# Editing a nanobody against a phage integrase from Actinobacillus minor

A protein rich in lysine poses a mixed chemical problem: each lysine offers both a positive charge and a flexible hydrocarbon stem, and a binder must compensate for the water it displaces from charged groups. The target here, a phage integrase from Actinobacillus minor or possibly one domain of it, is such a protein.

Target sequence: MKIKNAKPKAKDYSLFDGYNLHLLIKPNNSKLWKFIYQSPETGKRIKLSLGKYPFKTLTEAREEARNYYKLLSDGICPKTHLE

Starting nanobody (VHH): QVQLVESGGGLVQPGGSLRLSCAASGSDVRDYDMGWYRQAPGKQRELVAHIYRDGVIYYADSVKGRFTISRDNAKNTVYLQMNSLKPEDTAVYYCNESGYPDYYYDDDDDGYYDSWGQGTQVTVSS

Co-folded model of the target and the binder:
């Protein structure tokens, strides 16, 4: 994933980094880390906010995403562990 | 409604210091991510310093060791102490407040917002 080269577009778009980690790029060039998954409890698609790039770095966002991904593989909904 | 008012800019010689203030009203600075950005003529607005609501701080490489961001919760104010100023620090400095929900569903609005001040001019020149 090449974040430095990502330019804003007329609408929101995302770059995918694996392990359900996405970088949402808004038209105003804000870049927001998201962890996106289907709830094992309700089946609804949920988006967790992990913070803003570059304040939260790619390395930090990956670490969080991998932790949440592990919860999902254990059948645990990450939303319940936001605190 | 959120209002951010920057102050403390001015003309200073190289090597000098300035302290910028960002007074917030309509929000509590403890609850939001706060930041300082700057924009020089003909350039894109760039990050200078950022303080998360949990107190974690980030600095751009170009200002590390020279600039310090801080927050005074009692005064609802964020500061940028700028030391060892250089001509390349010349820019309009903007305070930013941003918010976003911890989570949302795919069919909901993401709830993200930015609020910006009008800016304060910093000029570093001999």
């Amino acid at each position: 994933m090449k974040i430095k080269n990502a330019k804003p577009k007329a609408k929101d778009y995302s770059l995918f980094d694996g392990y359900n980690l996405h970088l949402l790029i808004k038209p105003n060039n804000s870049k927001l880390w998201k962890f996106i998954y289907q709830s094992p409890e309700t089946g609804k698609r949920i988006k967790l906010s992990l913070g803003k790039y570059p304040f939260k770095t790619l390395t930090e966002a990956r670490e969080e995403a991998r932790n949440y991904y592990k919860l999902l593989s254990d059948g645990i909904c990450p939303k319940t562990h936001l605190e | 409604q959120v209002q951010l008012v920057e102050s403390g800019g001015g003309l200073v010689q190289p090597g000098g210091s300035l302290r910028l203030s960002c007074a917030a009203s309509g929000s509590d600075v403890r609850d939001y991510d706060m930041g300082w950005y700057r924009q020089a003529p003909g350039k894109q607005r760039e990050l200078v310093a950022h303080i998360y609501r949990d107190g974690v701080i980030y600095y751009a490489d170009s200002v590390k060791g020279r600039f310090t961001i801080s927050r005074d919760n009692a005064k609802n104010t964020v500061y940028l102490q700028m030391n060892s100023l250089k001509p390349e620090d010349t820019a309009v400095y903007y305070c930013n407040e941003s918010g976003y929900p911890d989570y949302y569903y795919d069919d909901d609005d993401d709830g993200y917002y930015d609020s910006w001040g009008q800016g304060t001019q910093v000029t570093v020149s001999s």

Residues are numbered sequentially along each chain, without an antibody numbering scheme. All structures and changes in binding come from computational prediction, and none is measured. Each variant is made from the running best, initially the starting nanobody, and compared with it.

## D114R

Arginine replaces D114 in the binder's CDR3, whose contacts are unknown because the starting design cannot be placed reliably on the target. The variant comes out behind in the prediction. Its placement is also uncertain, so no contact explains the result, and the starting design stays.

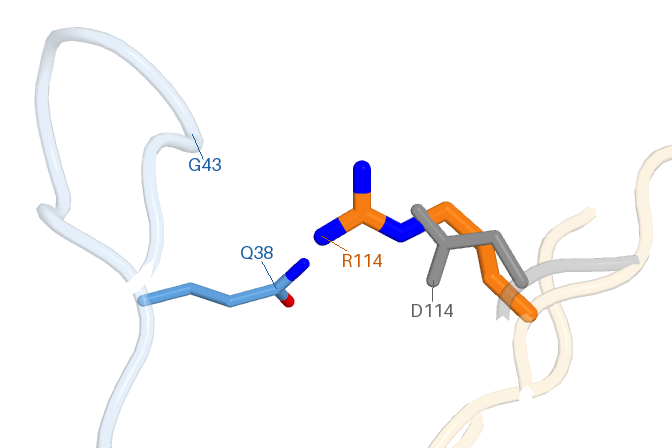
D114R near target Q38 and G43, with the old binder laid onto the new pose, the old side chain gray, the new one orange and target residues blue. Dashes in these pictures mark polar contacts in a single prediction; some don't hold up in repeat predictions, and the text doesn't count them.

## D102K

Another CDR3 aspartate without assignable contacts, D102, becomes lysine. Predicted binding is stronger, and this variant becomes the running best. The complex now has a defined arrangement, in which binder K102 and target S49 hydrogen-bond backbone to backbone. Because that bond needs no particular side chain, the benefit may lie in removing an unfavorable aspartate.

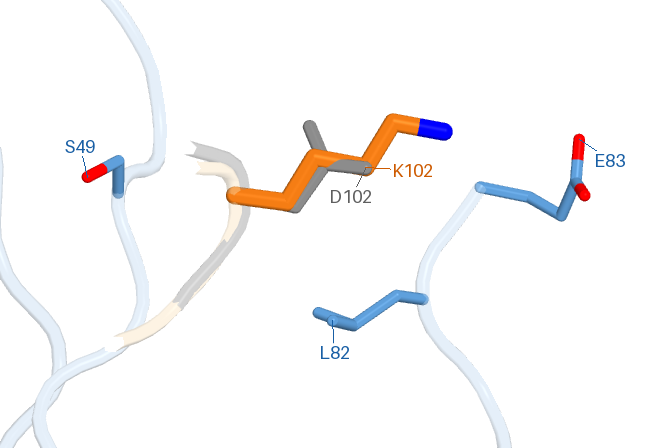
D102K with target S49, L82 and E83.

## D114N

Binder D114, which now grazes target N28, S30 and K52, is changed to asparagine. Predicted binding is weaker, and the edit is dropped. The binder again lacks a reliable placement. Asparagine is similar in size but neutral, which suggests that negative charge matters here, perhaps because target K52 is near.

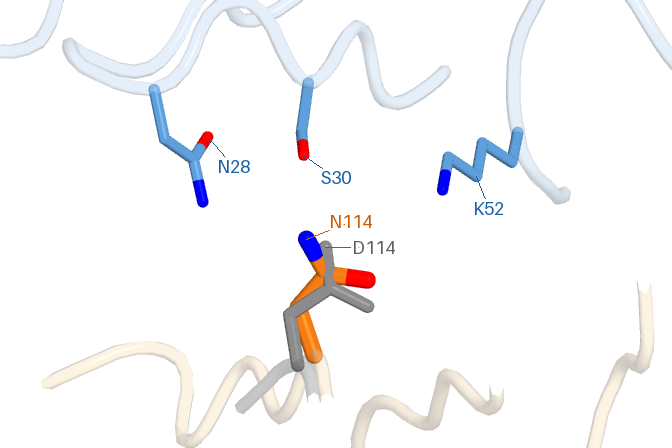
D114N with target N28, S30 and K52.

## Y58H

In CDR2, Y58 rests against target F55 and is exchanged for histidine. The prediction is essentially level, so tyrosine stays. Histidine still lies against F55 and adds a hydrogen bond to its backbone; either ring appears adequate.

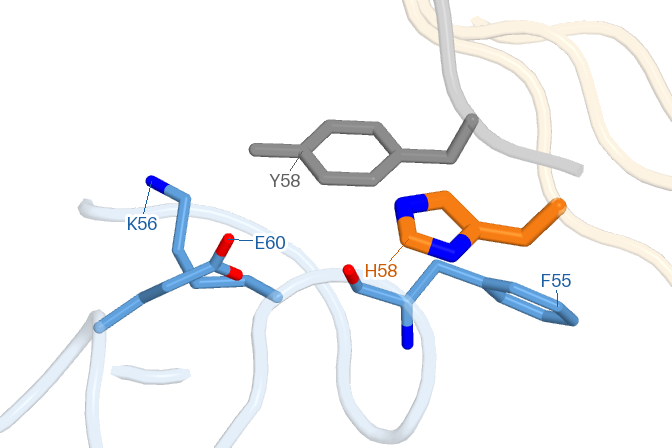
Y58H beside target F55, K56 and E60.

## Y52G

Y52, another CDR2 ring touching target F55, is reduced to glycine. This variant comes out far ahead in the prediction, making Y52G/D102K the running best. Glycine has no persistent target contact, but binder Y58 now meets target P54, and binder Y100 meets target L32. Removing the bulky ring plausibly lets other residues settle more closely.

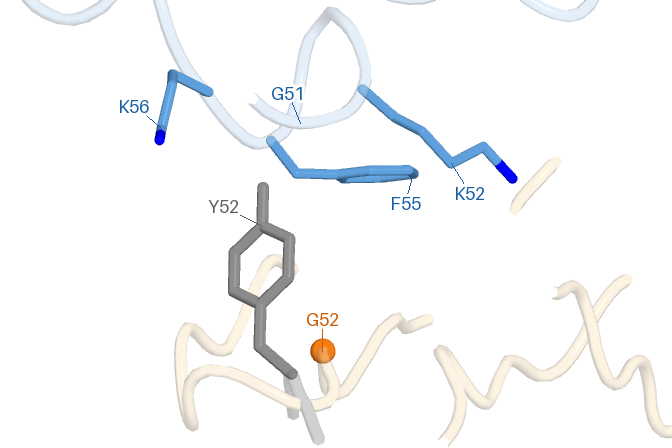
Y52G with target G51, K52, F55 and K56.

## Y32H

Histidine replaces Y32, a CDR1 residue with no lasting contact to the target. Predicted binding is stronger, and the running best becomes Y32H/Y52G/D102K. Histidine makes no lasting contact either, leaving the gain unexplained, although an indirect effect on loop shape is possible.

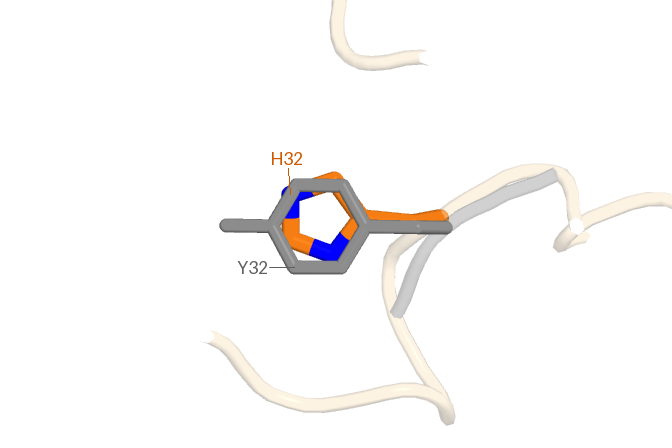
Y32H, with no target residue close enough to be drawn.

## D114F

Binder D114, by now hydrogen-bonded to target N28, becomes phenylalanine. The variant falls behind in the prediction and is set aside. The ring only brushes target N28 and S30 and cannot supply the bond. Arginine, asparagine and phenylalanine all remove the carboxylate, which is probably what this position needs.

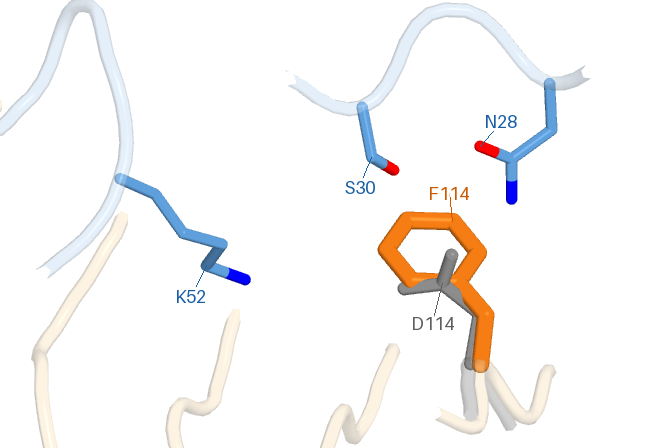
D114F with target N28, S30 and K52.

## D110S

In CDR3, D110 forms a salt bridge with target K26 while lying near the like-charged target D12. With serine in its place, predicted binding is weaker, so aspartate remains. Serine only skims target L24, K26 and K34. The salt bridge seems to be worth more than relief from the nearby repulsion.

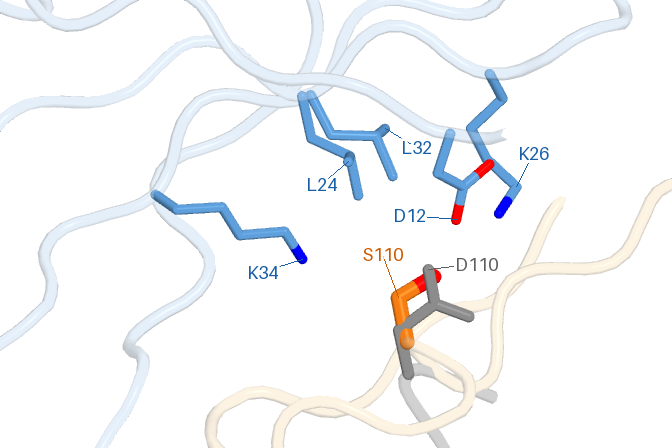
D110S among target D12, L24, K26, L32 and K34.

## Y105R

Arginine replaces CDR3 residue Y105, which lies against target K44 and I46 and hydrogen-bonds to target K79. The edit comes out behind in the prediction and is discarded. Arginine makes only glancing contact with target R45 and I46, and binder Y103 loses its packing on I46. A cation probably suits these basic surroundings less well than a neutral ring.

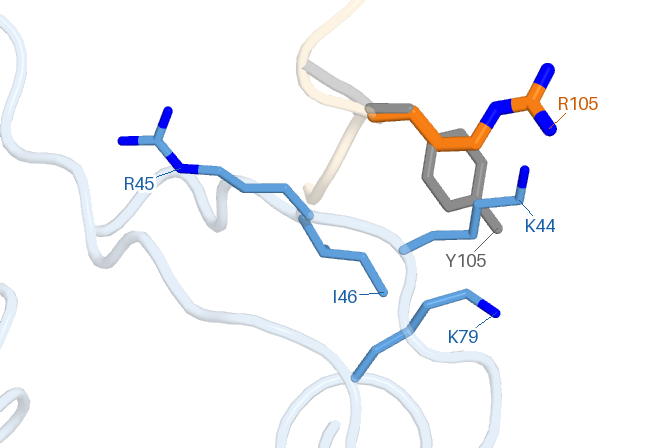
Y105R with target K44, R45, I46 and K79.

## Y103W

Y103 of CDR3, nestled against target I46, L48, K79 and L82, is enlarged to tryptophan. Predicted binding is about the same, and the running best is unchanged. Tryptophan keeps these contacts except I46. Binder Y104 gains a hydrogen bond to target K34, while binder Y105 loses its bond to K79, changes that may offset each other.

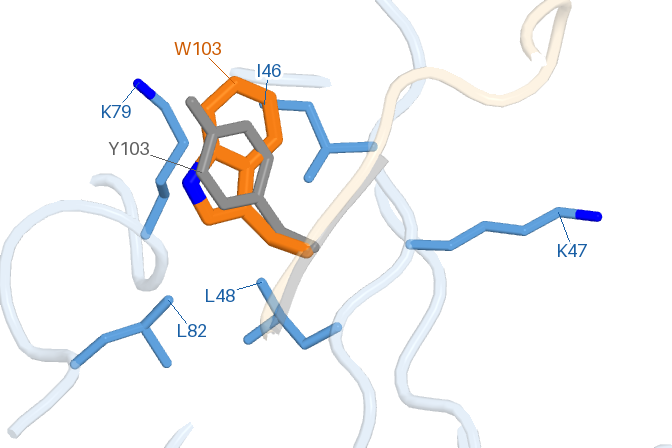
Y103W against target I46, K47, L48, K79 and L82.

## Y103D

The same binder tyrosine, with its contacts to target I46, L48, K79 and L82, becomes aspartate. The prediction puts this variant far behind, and tyrosine is kept. Aspartate touches L48 and K79 and forms a salt bridge with the latter, but loses I46 and L82 and sits near the acidic target E83. The neighboring hydrogen bonds change just as they do with tryptophan, so lost hydrophobic coverage and charge repulsion are the likelier causes.

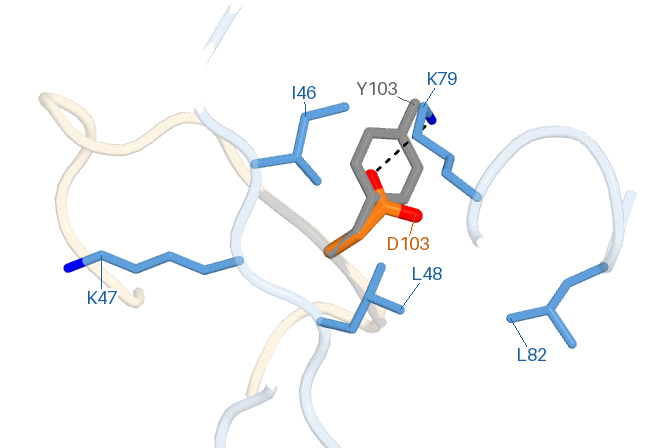
Y103D against target I46, K47, L48, K79 and L82.

## S98P

Proline replaces S98, which hydrogen-bonds to target K52 from the base of CDR3. Predicted binding is much weaker, and serine stays. Proline touches K52 without that bond, while binder K102 gains a hydrogen bond to the backbone of target E83. Both the missing hydroxyl and proline's restriction of the loop could contribute.

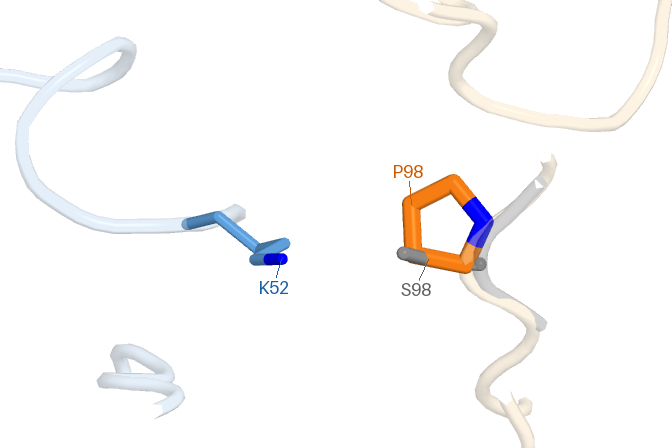
S98P beside target K52.

## K102H

Binder K102, paired through its backbone with target S49, is changed to histidine. The two designs are roughly tied in the prediction, and lysine is retained. The backbone bond persists. Since histidine is mostly neutral, the result supports the idea that D102K helps chiefly by removing aspartate.

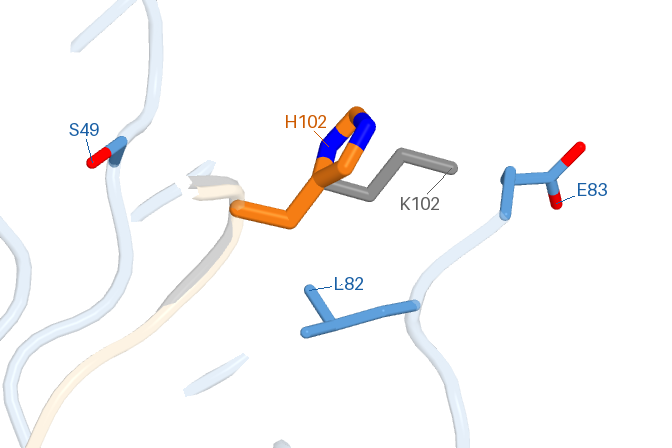
K102H with target S49, L82 and E83.

## Y112R

Y112 in CDR3 lies across target K26, S30 and L32 and hydrogen-bonds to S30. Changing it to arginine leaves the variant far behind in the prediction, and it is not carried forward. Arginine finds no stable contact, and the binder shifts. Binder D110 gains a salt bridge with target K47, but binder L47, Y100 and Y104 lose their packing on target F55, K52 and K34, respectively. The tyrosine appears to help orient the whole nanobody.

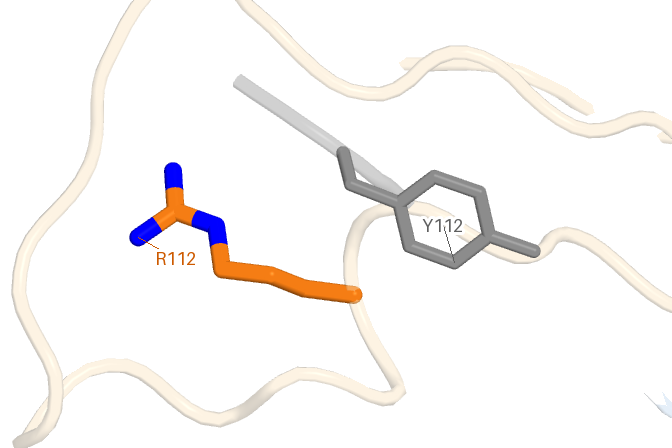
Y112R, with the old binder laid onto the new pose and no target residue close enough to be drawn.

## Y104L

Leucine replaces CDR3 residue Y104, which presses against target K34 and K47 and pairs with the K47 backbone. Predicted binding is far weaker, so the running best stands. The backbone bond survives, but the side-chain packing does not. Binder Y103 also loses target I46 and L82, and binder Y105 loses its bond to target K79. A flat ring along the lysine stems may brace this entire segment.

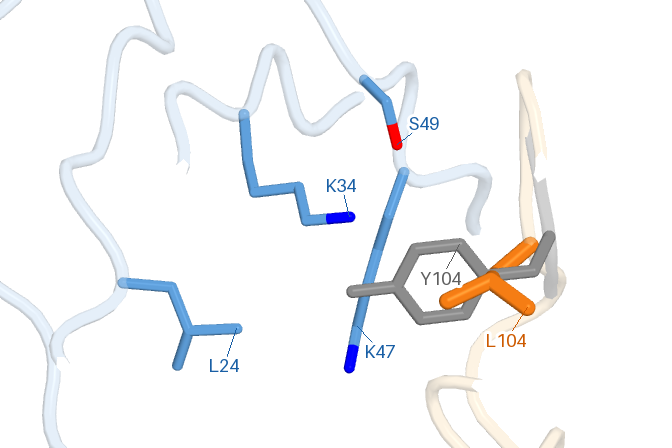
Y104L with target L24, K34, K47 and S49.

## R53A

R53 in CDR2, in marginal contact with target S49, is shortened to alanine. The variant comes out behind in the prediction, and arginine remains. Alanine has no consistent target contact, but losing so faint an interaction does not readily explain the result.

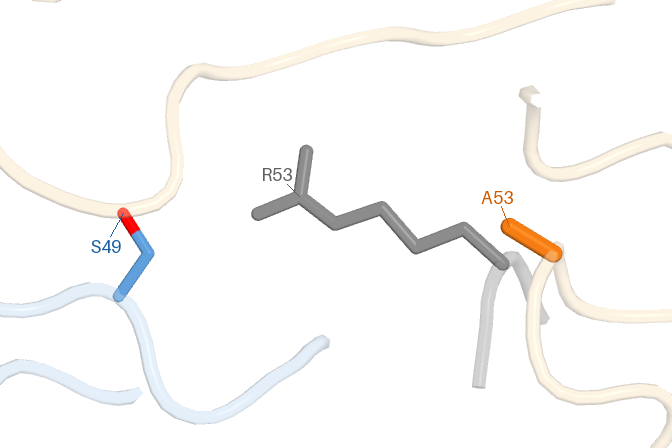
R53A near target S49.

## Y32H/Y52G/D102K

The best design overall carries Y32H/Y52G/D102K. Its predicted binding is far stronger than that of the starting nanobody, and its interface is modelled with confidence.

Final sequence: QVQLVESGGGLVQPGGSLRLSCAASGSDVRDHDMGWYRQAPGKQRELVAHIGRDGVIYYADSVKGRFTISRDNAKNTVYLQMNSLKPEDTAVYYCNESGYPKYYYDDDDDGYYDSWGQGTQVTVSS

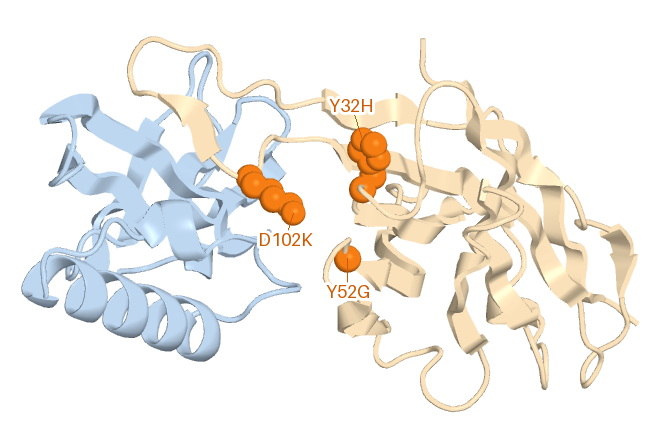
The whole final complex, with the target pale blue, the binder pale orange and the side chains that differ from the start as orange spheres.

The predictions favor a CDR3 that runs alongside a target strand, with binder K102, Y104 and D106 pairing backbone to backbone with target S49, K47 and R45. Aromatic side chains surround this pairing. Binder position 103 accepts tyrosine or tryptophan against target L48, K79 and L82, while tyrosines at 104, 105 and 112 cover lysine stems and nearby hydrophobic residues. Binder Y100 packs similarly, although no edit tests it.

Polar groups are favored where they have specific partners: binder S98 with target K52, D110 with target K26, and D114 with target N28. The untested binder D106 adds salt bridges to target R45 and K47. Outside CDR3, binder L47, H50 and Y58 gather around target F55. Here the predictions accept histidine at binder position 58 and strongly prefer glycine to tyrosine at 52. They also favor binder H32 and R53, for reasons the contacts do not reveal.

The changes to avoid, by these predictions, are aspartate at 102 or 103, proline at 98, leucine at 104, arginine at 105 or 112, and loss of the acids at 110 and 114. Although the target is basic, negative charge is favored only at particular positions, around a core of backbone pairing and aromatic packing.